# A nanobody against nucleoside 2-deoxyribosyltransferase

The target was nucleoside 2-deoxyribosyltransferase from the Parcubacteria group.

Target sequence: MTYDYFVASRFRNKDFILPFVKQLREKGKTVYCFLETEPSQQYVGGLDADAEESMKQFEAITDYRNDPRVREIFETDMTALHASDTLVLLLPAGRSSHVEAGVAYGLDKKLVLVGEQKETESLYLIFNEVYNTADEFFNSI

Starting nanobody, numbered sequentially along the chain: QVQLVESGGALVQPGGSLRLSCAASGFTSDILMMRWYRQAPGKEREWVAGMNLVLKRISYEDSVKGRFTISRDDARNTVYLQMNSLKPEDTAVYYCNVFSGREYWGQGTQVTVSS

All structures and binding outcomes here were computer predictions, not measurements.

## CDR1, CDR2 and the target's helix

Step 1 combined Arg35Tyr in CDR1 with Leu55Val in CDR2, and against the starting design, the first template, the variant was probably the weaker binder. The binder's Arg35 had grazed target Thr76, while Leu55 had packed against target His82. The variant could not be placed with confidence. A shorter valine might have fallen short of His82, but the loss of the arginine could equally have been responsible.

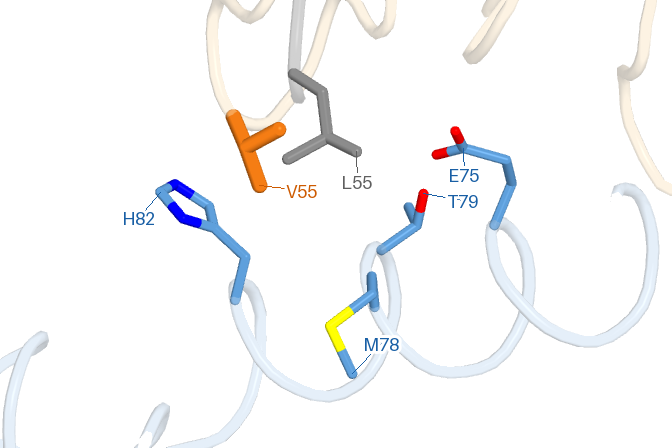
Leu55Val near target Glu75, Met78, Thr79 and His82, with the old side chain in gray, the new one in orange and target residues in blue. In every panel, a dashed line is a polar contact in that particular model; the text follows the consensus of the predictions, so the two can differ.

Step 2, Leu32His in CDR1, was predicted to reduce affinity. The binder's leucine had rested against target Thr2, Thr79 and Ala83, and with histidine no reliable complex emerged. Those small side chains offer methyl groups, which plausibly suited an aliphatic partner better than a polar ring.

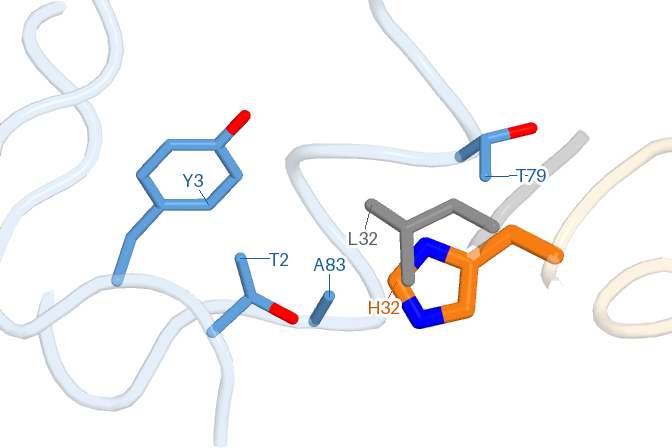
Leu32His with target Thr2, Tyr3, Thr79 and Ala83.

Step 3 paired Leu55Phe with Arg102Tyr in CDR3, and the computed outcome was positive for binding. Where the binder's leucine had packed only on target His82, phenylalanine also covered Met78 and Thr79 of the same helix. Tyr102 merely brushed target Tyr3 and Arg25, much as the arginine had brushed Tyr3, and binder Glu103 gained a hydrogen bond to the backbone of target Glu38. The broader hydrophobic contact looked the likelier cause, although neither edit was tested alone. Both entered the template.

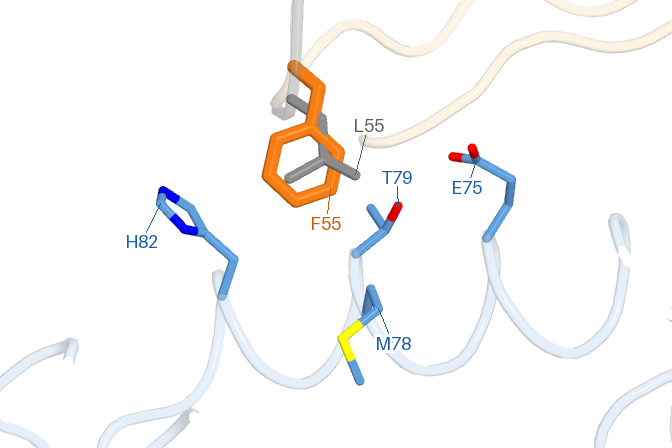
Leu55Phe with target Glu75, Met78, Thr79 and His82.

Step 4 introduced Met33Gln in CDR1, and modelled binding was far worse than the template's. The binder's methionine had lain against target Thr76 and Thr79, whereas the variant had no convincing pose. Glutamine has a similar length, so the trouble was probably its amide, which is costly to bury without hydrogen-bond partners.

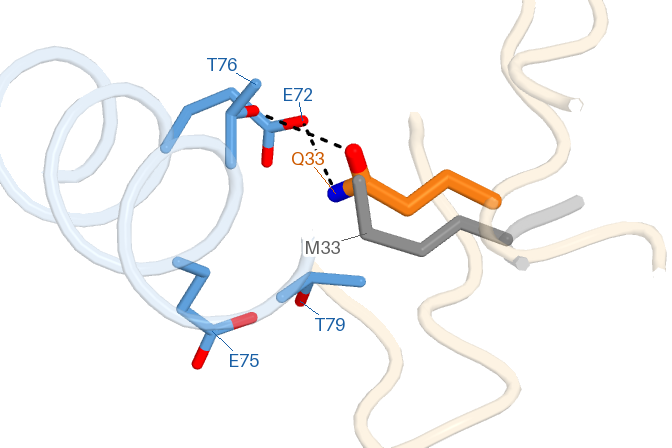
Met33Gln with target Glu72, Glu75, Thr76 and Thr79.

Step 5, Asn52Ser in CDR2, probably gave a weaker binder than the template. Asparagine had hydrogen-bonded to target Glu75 and Thr79, but the shorter serine held only Thr79. Binder Leu32 also slipped off Thr79. New packing by binder Met33, Tyr37 and Trp47, on target Glu75, Glu38 and Pro68 respectively, apparently did not compensate.

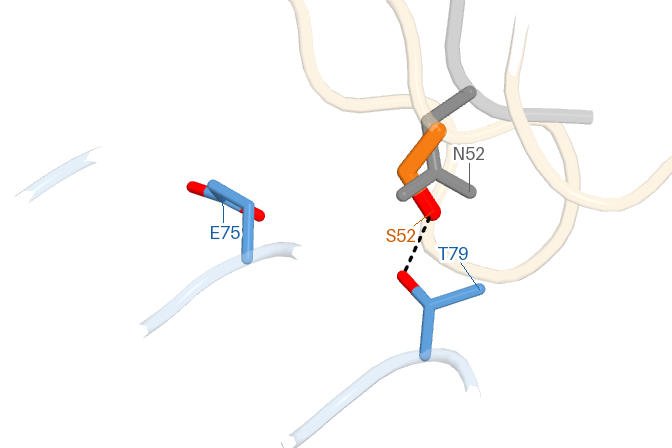
Asn52Ser with target Glu75 and Thr79.

## CDR3 and its neighbouring loops

Step 6, Tyr102Asn, was predicted to be neutral for affinity. The binder's tyrosine had only skimmed target Tyr3 and Arg25, and asparagine made no lasting contact. The ring therefore seemed dispensable, which pointed further to Phe55 as the source of the gain in step 3. The template kept Tyr102.

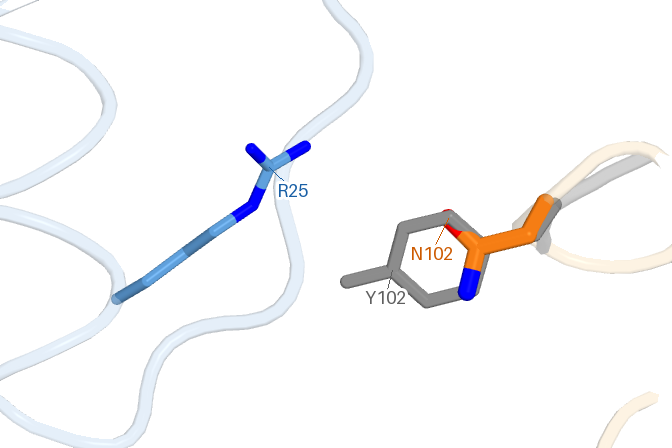
Tyr102Asn with target Arg25.

Step 7 combined Leu32Glu with Phe99Met in CDR3, and the computed outcome was strongly negative for binding. The binder's Phe99 had packed against Tyr32 on a target strand and against Thr76 and Ala80 on the helix. No trustworthy pose remained. Putting a charge into Leu32's contact with target Thr2, Thr79 and Ala83 could have been costly, as could trading a rigid ring for a flexible chain.

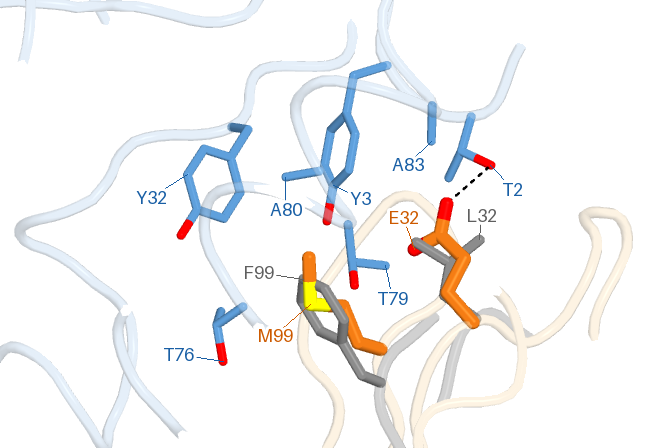
Phe99Met and Leu32Glu with target Thr2, Tyr3, Tyr32, Thr76, Thr79, Ala80 and Ala83.

Step 8 tried Asn52Ser alongside Tyr102Asp, and predicted binding fell below the template's. Serine again kept the bond to target Thr79 and lost the one to Glu75, while Asp102 found no steady partner. Binder Leu32 again left Thr79, and added packing by Met33, Trp47 and Arg57 did not rescue the variant. The resemblance to step 5 suggested that the serine was enough to explain the result.

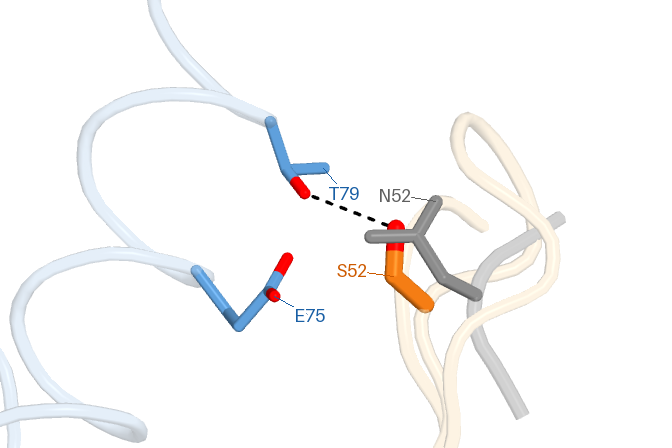
Asn52Ser with target Glu75 and Thr79.

Step 9 brought together Leu32Phe and Phe99His, probably making a much weaker binder than the template. The model could not settle on a binding position. Phenylalanine might have crowded the space by target Thr79 and Ala83, while histidine offered a smaller, more polar ring to target Tyr32, Thr76 and Ala80. Their effects could not be separated.

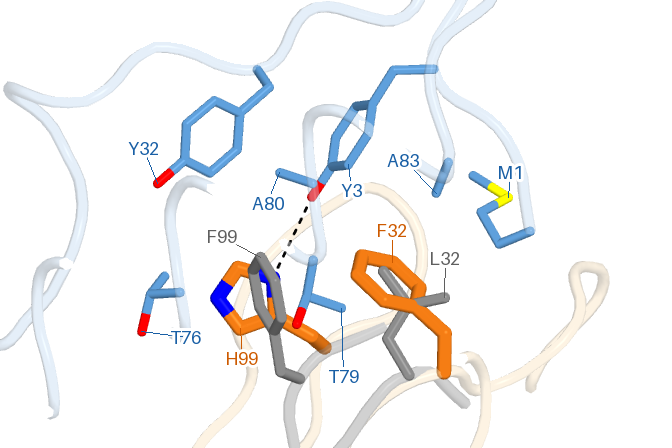
Phe99His and Leu32Phe with target Met1, Tyr3, Tyr32, Thr76, Thr79, Ala80 and Ala83.

Step 10, Phe55Pro with Phe99Asn, was predicted to reduce affinity sharply. It removed the binder's ring over target Met78, Thr79 and His82 together with the one against Tyr32, Thr76 and Ala80, and left the pose uncertain. Neither replacement could supply comparable hydrophobic surface, and proline might also have distorted CDR2.

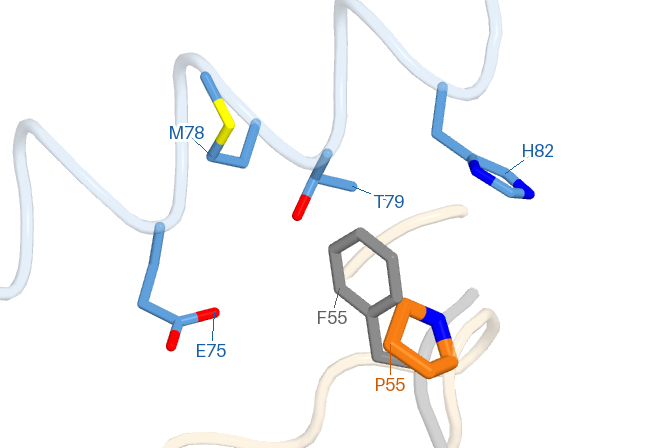
Phe55Pro, with the variant laid onto the earlier design's pose, near target Glu75, Met78, Thr79 and His82.

## Around the target's Glu75 and N-terminus

Step 11 paired Arg57Ile in CDR2 with Gly101Ala in CDR3, and the computed outcome was flat for binding. The binder's Arg57 lost its salt bridge to target Glu75, and isoleucine made no steady contact. Ala101 only brushed target Thr2 and Tyr3, giving up the glycine's backbone hydrogen bond to Tyr3. However, binder Ser100 formed a backbone bond to Tyr3, and Met33 packed on Glu75. Either the salt bridge was worth little or these gains offset it. The template stayed unchanged.

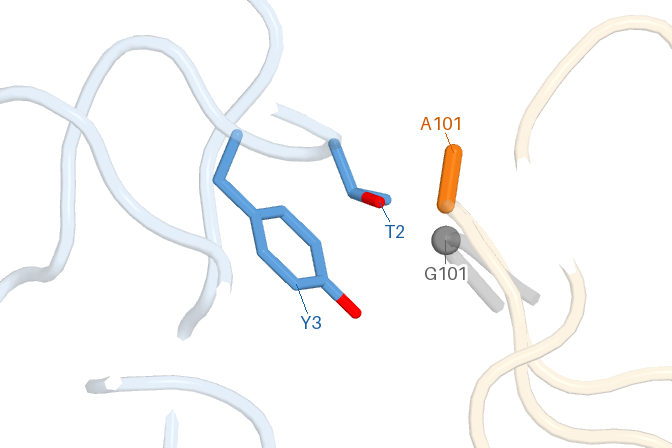
Gly101Ala with target Thr2 and Tyr3.

Step 12 combined Leu32Tyr and Arg57Asn, and modelled binding was far worse than the template's. The edits replaced the leucine against target Thr2, Thr79 and Ala83 and the arginine paired with Glu75, and no dependable complex resulted. Since step 11 had tolerated losing that arginine, the bulky tyrosine was the stronger suspect, though not a proven one.

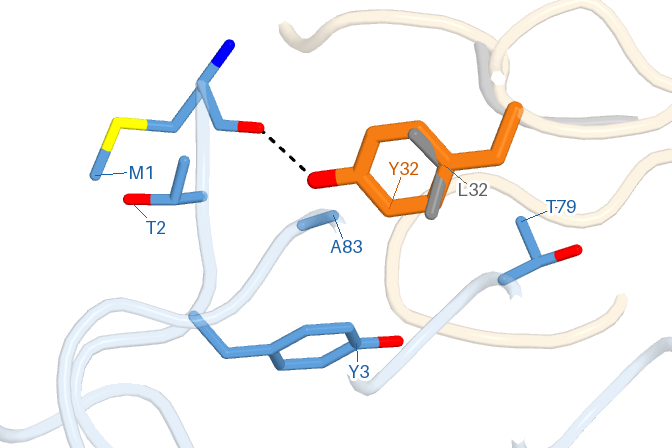
Leu32Tyr with target Met1, Thr2, Tyr3, Thr79 and Ala83.

Step 13 made Val54Ala and Phe55Tyr in CDR2, and the variant was probably a far weaker binder than the template. The binder's Val54 had packed on target Thr79 and His82, beside Phe55 on Met78, Thr79 and His82. The new pair could not be positioned reliably. Trimming the valine might have left a gap, or the tyrosine hydroxyl might have fitted poorly against the helix.

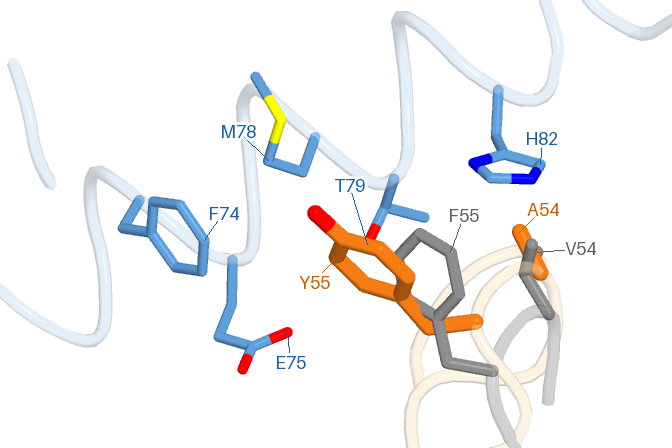
Phe55Tyr and Val54Ala with target Phe74, Glu75, Met78, Thr79 and His82.

Step 14, Gly101Gln, was predicted to enhance affinity. Glutamine kept the backbone hydrogen bond to target Tyr3 and added packing against Thr30, in a target loop. Binder Ser100 also bonded to Tyr3 through its backbone, and Met33 packed on target Glu75. Those side gains had appeared in the neutral step 11 too, so the benefit plausibly came from reaching Thr30 while preserving the original bond. Gln101 joined the template.

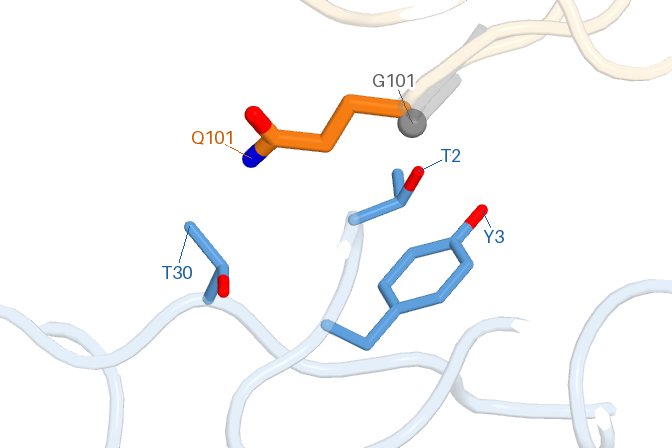
Gly101Gln with target Thr2, Tyr3 and Thr30.

Step 15 paired Met33Ile with Arg57Thr, and the computed outcome was positive for binding. The binder's methionine had by then been packing on target Glu75 and Thr76, whereas isoleucine sat against Glu75 and Thr79. Thr57 made no persistent contact, but binder Arg35 took over the salt bridge to Glu75. A compact hydrophobic side chain might have fitted the helix better, or the exchange of arginines might have helped. The step could not distinguish these, and both edits were carried forward.

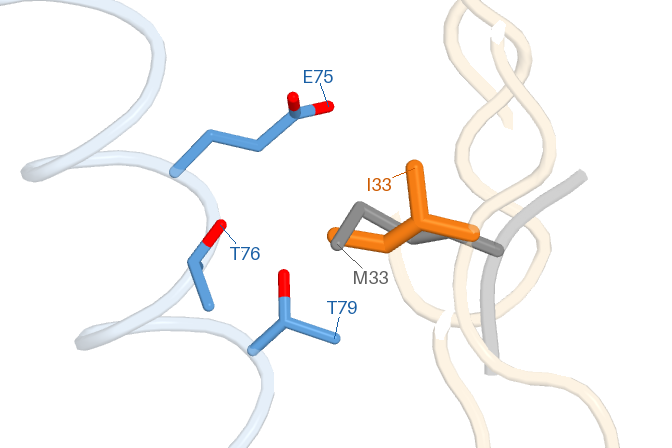
Met33Ile with target Glu75, Thr76 and Thr79.

Step 16, Asp30Glu in CDR1, left predicted binding on par with the template's. Both acidic side chains only grazed target Thr2, so the extra methylene apparently found nothing useful at this edge. The edit was not kept.

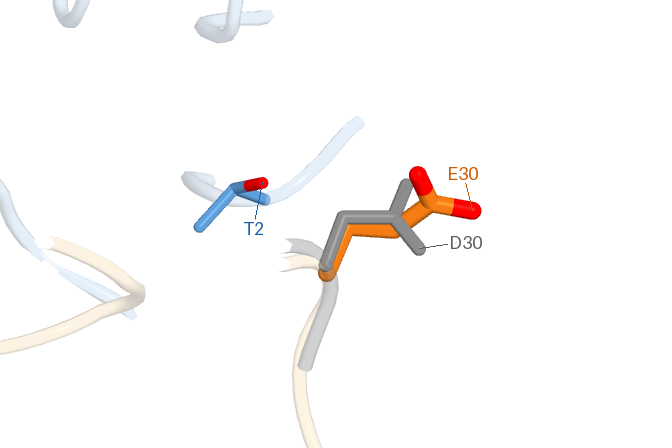
Asp30Glu with target Thr2.

## The interface as a whole

The best design came from step 15 and carried Met33Ile, Leu55Phe, Arg57Thr, Gly101Gln and Arg102Tyr. It was predicted to bind far better than the start, with moderate confidence in its modelled interface.

Best design: QVQLVESGGALVQPGGSLRLSCAASGFTSDILIMRWYRQAPGKEREWVAGMNLVFKTISYEDSVKGRFTISRDDARNTVYLQMNSLKPEDTAVYYCNVFSQYEYWGQGTQVTVSS

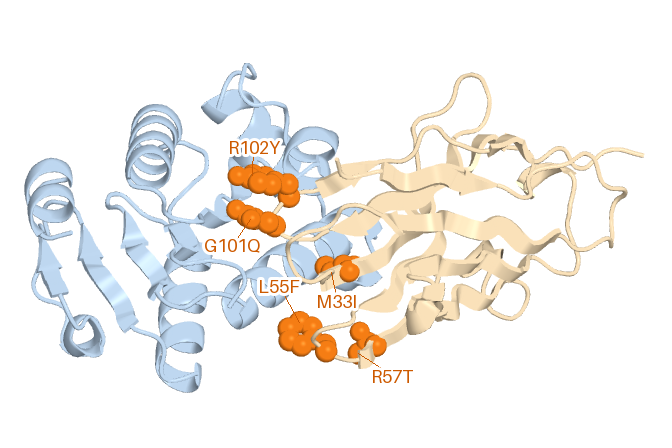
The whole final complex, with the target in pale blue, the binder in pale orange and side chains that differ from the start as orange spheres.

The predictions favored hydrophobic cover along the target helix around Thr79. On the binder, that meant leucine at 32 against Thr79 and Ala83, isoleucine or methionine at 33, and Val54 beside a phenylalanine at 55 spanning Met78, Thr79 and His82. Phe99 bridged this helix and target Tyr32. Every replacement of it fared badly, though always alongside another edit.

Among polar contacts, the predictions favored binder Asn52, long enough to bond to both Glu75 and Thr79, and Gln101, which held target Tyr3 through its backbone while reaching Thr30. Every improved design also had an arginine paired with target Glu75, from position 57 or 35. Binder Tyr37 and Trp47 on target Glu72, and Glu103 and Trp105 on Glu38, completed the interface but went untested.

The changes to avoid, by these predictions, were histidine at binder position 32, glutamine at 33 and serine at 52. Paired edits also argued, less directly, against charged or large aromatic residues at 32 and against disturbing Val54 and Phe55. Binder positions 30, 57 and 102 appeared the most forgiving.